Substitutions in a minibinder against a DjlA N-terminal domain-containing protein

The target is the co-chaperone DjlA N-terminal domain-containing protein from Myxococcia.

Target sequence, possibly a single domain: MSLLDALKNLLDGSGTPAKAAGTADPLSDAVAAHMVDASEETRAVVTAIAGLLAAVAFADQEYSPAEERHVREELGRIHGLEAAGVDAICTVLSEGIGRVVSAGDQHWVRDLRKLTEREQRVEILEVLLDLAAADDELSMAETNYLRRLATALGLEQSEYNAAQARHRDKLSALK

Starting binder sequence: SREEFDEEMEISDEEFDREFERFLEENPEVAERYRKIAGDEREVAIFKAAFNREGPDNFTPEAYEEFRAQQ

Predicted starting complex, target first:
Amino acid sequence: MSLLDALKNLLDGSGTPAKAAGTADPLSDAVAAHMVDASEETRAVVTAIAGLLAAVAFADQEYSPAEERHVREELGRIHGLEAAGVDAICTVLSEGIGRVVSAGDQHWVRDLRKLTEREQRVEILEVLLDLAAADDELSMAETNYLRRLATALGLEQSEYNAAQARHRDKLSALK
Amino acid sequence: SREEFDEEMEISDEEFDREFERFLEENPEVAERYRKIAGDEREVAIFKAAFNREGPDNFTPEAYEEFRAQQ
Repeated sequence: MSLLDALKNLLDGSGTPAKAAGTADPLSDAVAAHMVDASEETRAVVTAIAGLLAAVAFADQEYSPAEERHVREELGRIHGLEAAGVDAICTVLSEGIGRVVSAGDQHWVRDLRKLTEREQRVEILEVLLDLAAADDELSMAETNYLRRLATALGLEQSEYNAAQARHRDKLSALK
Repeated sequence: SREEFDEEMEISDEEFDREFERFLEENPEVAERYRKIAGDEREVAIFKAAFNREGPDNFTPEAYEEFRAQQ
């Protein structure tokens, strides 16, 4: 299951802008500049997903070139987000990921709960787990943040446990 | 709000701690391993993080040792 599936229903709709530029959120600004035909809801969902990818990558207060490559790879899988948009988001993150994450994560979670179905949030969680496992070192900070994030997204502990188990089964199958 | 977000994180931690305590009650072998490190806040955090990663159905003392070695 991919981020593309999570976004399909939102991308079918057209919308009018509800909020103009000047939000003081550079991540949202980058998404808006590169998804001009998307609805405000779709842009908010994409912004939230990009932000949570950054938050997981930065969970241990480090943002290495390896973490940046993994974030970029996941962003490139988002439907409707072209290479220039991925570059813009990555530039925003490279300039101040700690500030971006600390300012935004409550808003991103709120937007996802409002704008997505529960099943889509499980899929988002699974993508975040993939990111966390990509560098061979799943840190204590990353796994703790992911558990807390699942609760904040409105998911039960059992749903988080099931998603983690499916992810581990997938990794075993690749060997 | 930030306040609501922080409260949900706290609720997550509380729910997790209850699940962890129940797991220890049901799994004396794991509980014995845990007691050996329970006085060290860092090791407790690592142990709980390993439990969090594996889940109650897959967590063993061996899984903790492997996770610990990565930290």

All structures and effects described here are computed predictions rather than measurements, and real binding may differ.

The first variant changes Q to R at position 70, in the binder's fourth helix, and predicted affinity rises. The glutamine only grazes target L138, and the arginine makes equally light contact with target D136. Elsewhere, binder N52 gains a hydrogen bond to target Y160. A positive charge near an aspartate plausibly helps, although no salt bridge appears in this structure. The variant becomes the baseline, the design on which further substitutions are made and judged.

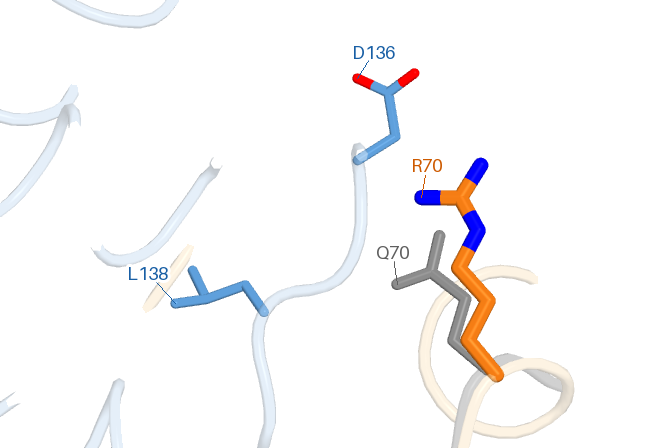
Q to R at position 70, with the old side chain in gray, the new one in orange, and target D136 and L138 in blue. Here and below, any dashes link polar atoms that lie close in one sampled model; the text counts only contacts that most of the models share.

Combining E to R at position 19 with N to E at position 58 makes predicted affinity fall sharply. In the baseline, E19 on the binder's first helix hydrogen bonds to target Q157 and N161, while the binder's loop residue N58 has no consistent partner. The variant cannot be placed reliably on the target, so the loss of those bonds is only a possible cause. Neither substitution is kept.

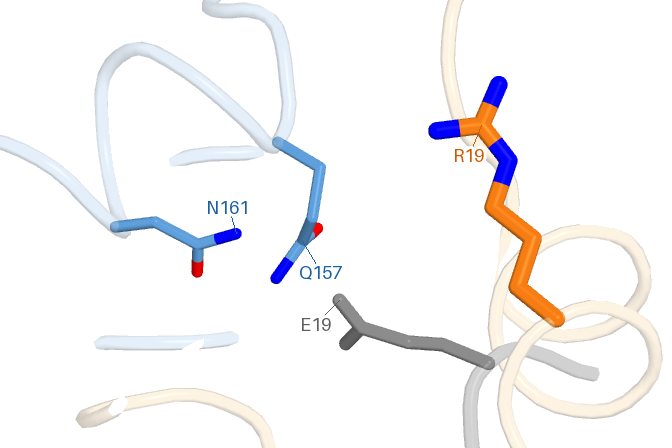
E to R at position 19, with target Q157 and N161.

With I to K at position 11 and E to Y at position 54, predicted affinity rises sharply. Position 11 makes no lasting target contact with either side chain. Position 54, in the third helix, trades a salt bridge with target R168 for packing against it, and the backbone of binder R53 gains a hydrogen bond to the same arginine. An aromatic ring offers a broad surface for arginine to lie on, making the tyrosine the likelier contributor, though it is not tested alone. Both substitutions enter the baseline.

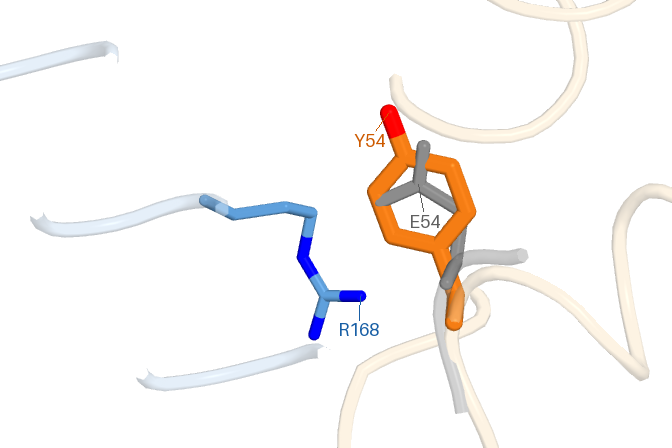
E to Y at position 54, with target R168.

Next come D to E at position 13 and N to E at position 52, and predicted affinity falls steeply. Binder D13 normally forms salt bridges with target R147 and R148. Binder N52 lies against target T143 and R147 and hydrogen bonds to N144 and the backbone of T143. The variant yields no dependable binding arrangement. Longer acidic side chains may fit this patch poorly, but their effects cannot be separated, and the baseline stands.

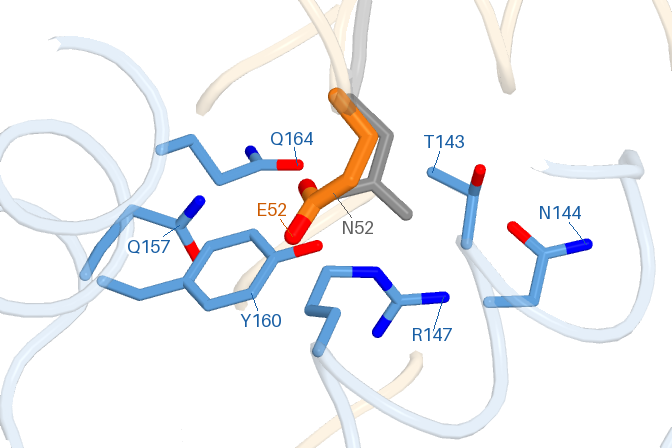
N to E at position 52, superimposed on the baseline's pose, with target T143, N144, R147 and Q164.

When N to S at position 52 is paired with N to Y at position 58, predicted affinity rises. The serine gives up the asparagine's contacts around target T143 and hydrogen bonds to target Y160 through both side chain and backbone. At position 58, a glancing contact with target R168 becomes packing against A165 and R168, so that arginine now has binder Y54 and Y58 against it. The gain could come from the added ring, the rearranged hydrogen bonds or both. The pair is carried forward.

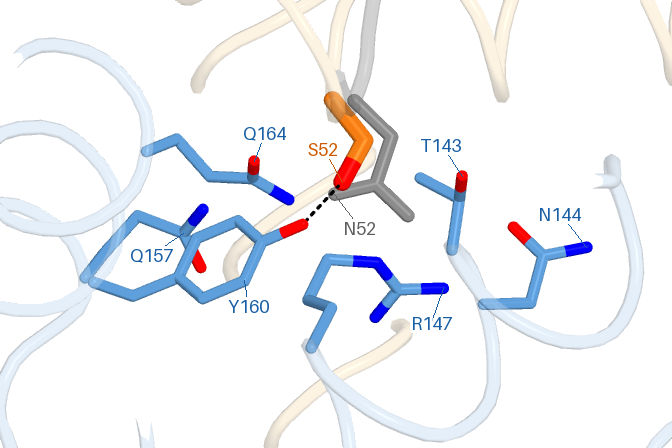
N to S at position 52, with target T143, N144, R147, Y160 and Q164.

Changing Y to T at position 58 and Q to M at position 71 brings a large fall in predicted affinity. Threonine hydrogen bonds to target R168 but loses the ring's packing. At the binder's C terminus, Q71 hydrogen bonds to the target backbone at L138 and M140, whereas methionine, with no side-chain amide, merely brushes those residues. Binder R70 picks up backbone bonds nearby, apparently without making up the difference. The baseline is unchanged.

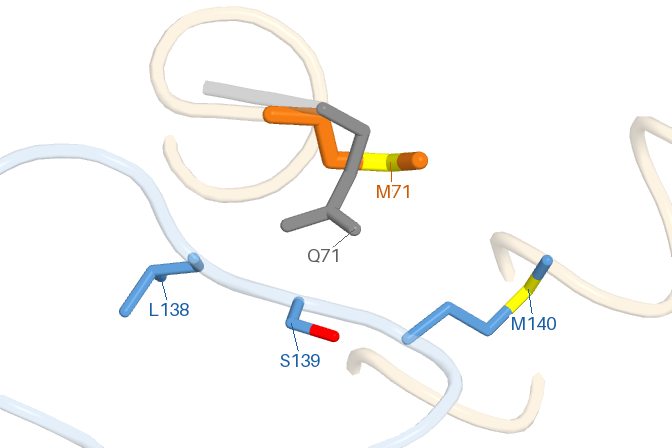
Q to M at position 71, with target L138, S139 and M140.

The next variant carries S to E at position 52 and P to R at position 56, and its predicted affinity falls sharply. The glutamate leaves target Y160 for T143, N144 and a salt bridge with R147, while binder E19 loses its bonds to target Q157 and N161. The proline only skims target N161, and the arginine finds no stable partner. Removing proline could loosen the binder's loop, but either substitution might be responsible, and both are dropped.

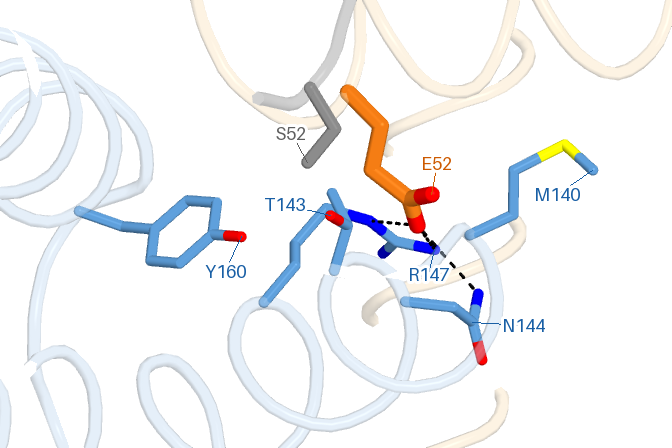
S to E at position 52, with target M140, T143, N144, R147 and Y160.

With E to K at position 8 and F to D at position 67, predicted affinity falls a long way. The lysine still rests on target A152, as the glutamate does, but brings a positive charge close to target R113. The aspartate loses the phenylalanine's packing against target E137, part of an acidic loop unlikely to welcome another carboxylate. Repulsion and lost packing are both reasonable explanations. The variant is set aside.

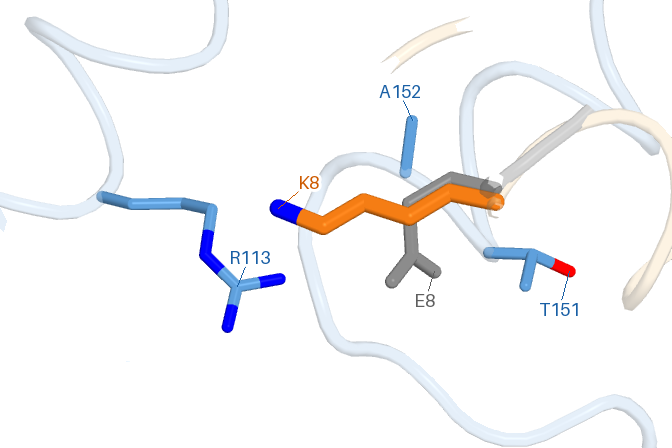
E to K at position 8, with target R113, T151 and A152.

Substituting E to A at position 19 and Y to I at position 58 makes predicted affinity fall. Alanine cannot reproduce the glutamate's hydrogen bonds to target Q157 and N161, and isoleucine hardly reaches target A165 and R168. This suggests that hydrophobicity cannot replace the tyrosine's reach and flat face, although the change at position 19 could also account for the result. The baseline stays.

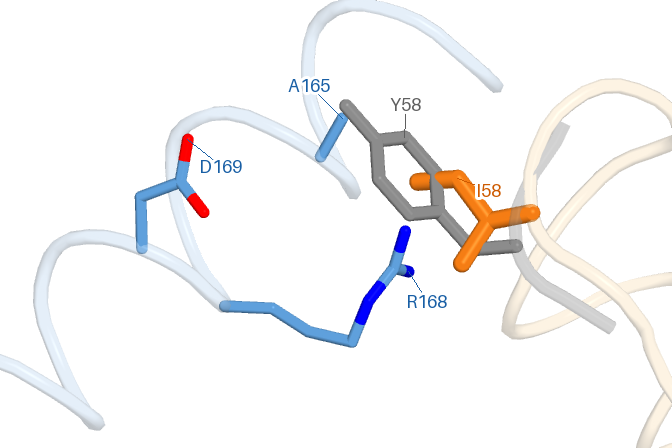
Y to I at position 58, with target A165, R168 and D169.

For S to R at position 1 together with A to V at position 49, the fall in predicted affinity is large. Binder S1 is peripheral, just reaching target Q106, whereas A49 in the binder's third helix sits against target M140. A branched valine may crowd that methionine, but there is no trustworthy model of the variant complex to confirm it. Neither substitution is retained.

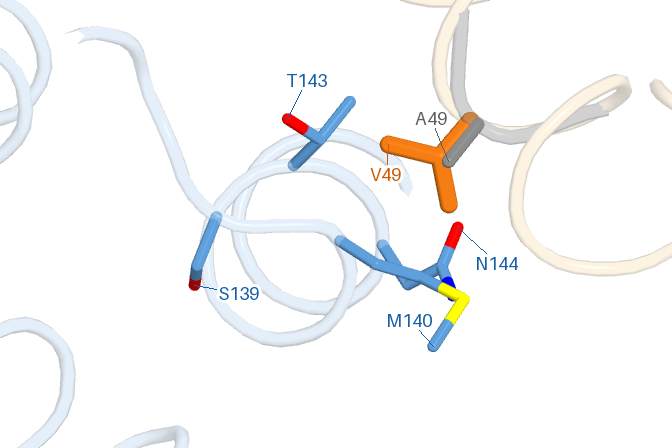
A to V at position 49, superimposed on the baseline's pose, with target S139, M140, T143 and N144.

Introducing D to Y at position 13 and A to Y at position 45 makes predicted affinity fall steeply. The first substitution removes the charge that pairs with target R147 and R148, and the second puts a bulky ring where a methyl group meets target M140. Either could disrupt the interface, though the binder's placement is too uncertain to show new contacts. The baseline holds.

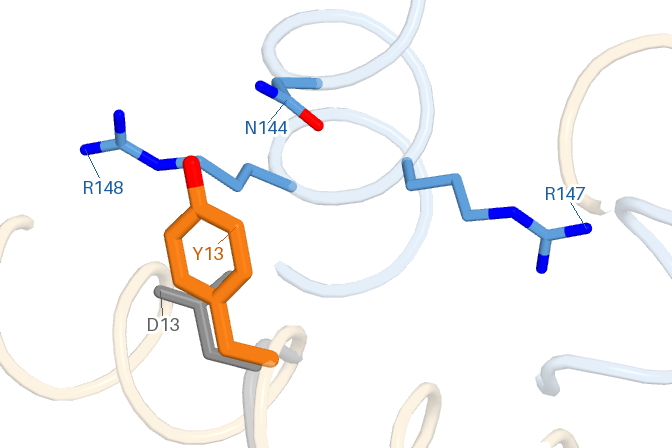
D to Y at position 13, with target N144, R147 and R148.

Another variant pairs D to E at position 13 with R to Q at position 70, and predicted affinity falls. Glutamate preserves the salt bridges to target R147 and R148. Glutamine still lies against target E137 but lacks the salt bridge that binder R70 makes with target D136 in the current baseline. That agrees with the earlier preference for arginine here. However, binder R2 and F5 also lose contact with target D105, so the longer acid may be shifting the first helix. Both substitutions are discarded.

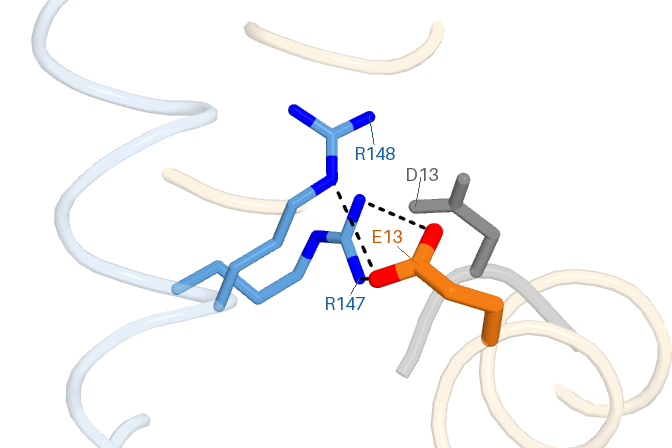
D to E at position 13, with target R147 and R148.

Made alone, S to E at position 52 causes predicted affinity to fall sharply. The hydrogen bonds to target Y160 give way to packing on T143, N144 and R147 and a salt bridge with R147, while binder Q71 loses its contacts with target L138 and S139. The glutamate's own contacts look favorable and do not explain the result. Perhaps partly burying a carboxylate costs more than the salt bridge returns, which would fit every variant with glutamate here and the better showing of neutral asparagine and serine. Serine stays.

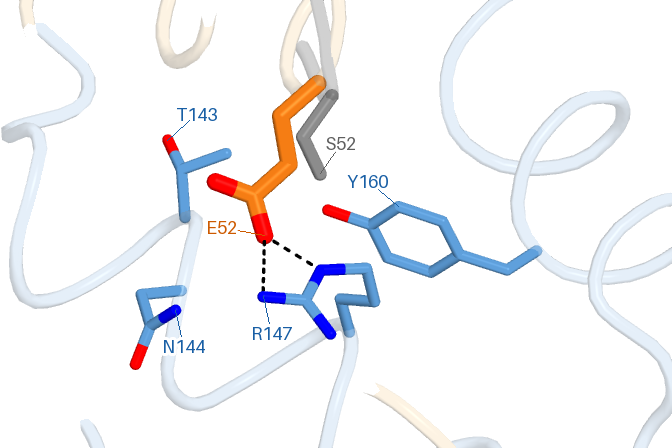
S to E at position 52, with target T143, N144, R147 and Y160.

With Q to Y at position 71 as the only substitution, predicted affinity falls heavily. Tyrosine lies against target M140 and keeps a hydrogen bond to its backbone, but loses the bond to L138 and the packing on S139. Binder R53 and F67 also stop packing against target E137. As with methionine at this position, the likely lesson is that the target loop's exposed backbone suits an amide, which can both donate and accept hydrogen bonds. Glutamine is retained.

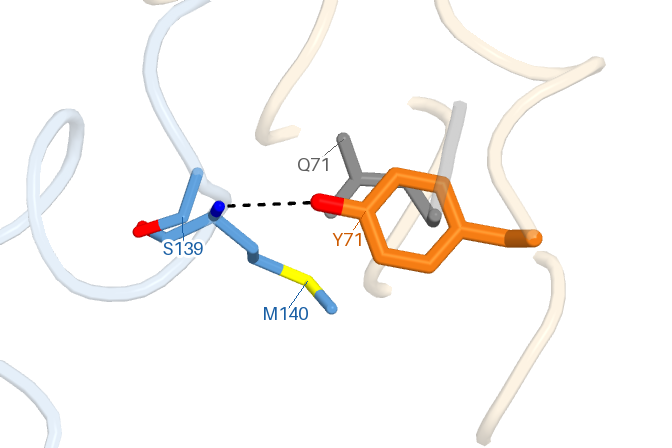
Q to Y at position 71, with the baseline binder superimposed on the variant's pose, beside target S139 and M140.

Changing D to Q at position 13 and Y to E at position 54 produces a large fall in predicted affinity. Neutral glutamine cannot form the aspartate's salt bridges with target R147 and R148, and glutamate removes the ring that lies against target R168. No convincing complex emerges. Earlier designs with E54 do adopt a defined pose, which casts suspicion on position 13 without isolating it. The baseline is kept.

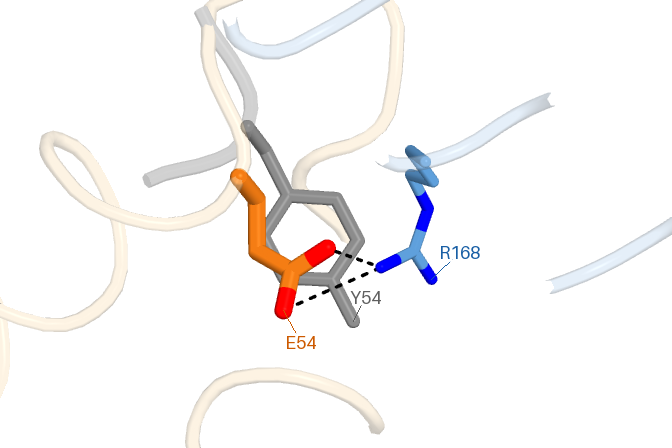
Y to E at position 54, with target R168.

The best design is therefore the fifth variant, which carries I to K at position 11, N to S at position 52, E to Y at position 54, N to Y at position 58 and Q to R at position 70. Its predicted affinity is far above that of the starting design, and its interface is modelled with confidence.

Final binder sequence: SREEFDEEMEKSDEEFDREFERFLEENPEVAERYRKIAGDEREVAIFKAAFSRYGPDYFTPEAYEEFRARQ

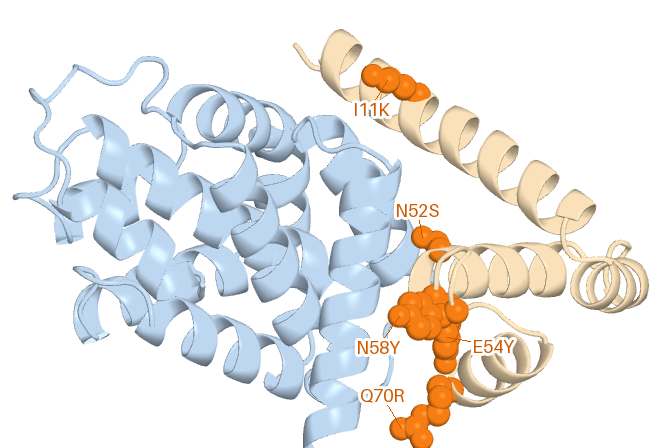
The final complex, with the target in pale blue, the binder in pale orange and the side chains that differ from the start as orange spheres.

Along the binder's first helix, the predictions favor an acid at position 13, with aspartate the best supported, facing target R147 and R148, and a hydrogen-bonding glutamate at 19 facing target Q157 and N161. Binder R2, F5, M9 and S12 also carry the interface, meeting target D105, V109, R148 and T151 respectively, but are never varied. In the third helix and the following loop, the favored pattern is alanine at 45 and 49 against target M140, a small neutral polar residue at 52 for target Y160, and tyrosines at 54 and 58 against target R168. The target loop from D136 to M140 is best served by binder R53 and R70 pairing with its acids, F67 packing against it and Q71 bonding to its backbone.

The clearest things to avoid, each tested alone, are glutamate at 52 and tyrosine at 71, even though both make new contacts. Paired substitutions also argue, less directly, against removing the acid at 13 or 19, enlarging the alanines at 45 or 49, losing the rings at 54, 58 or 67, and placing a positive charge at 8 beside target R113.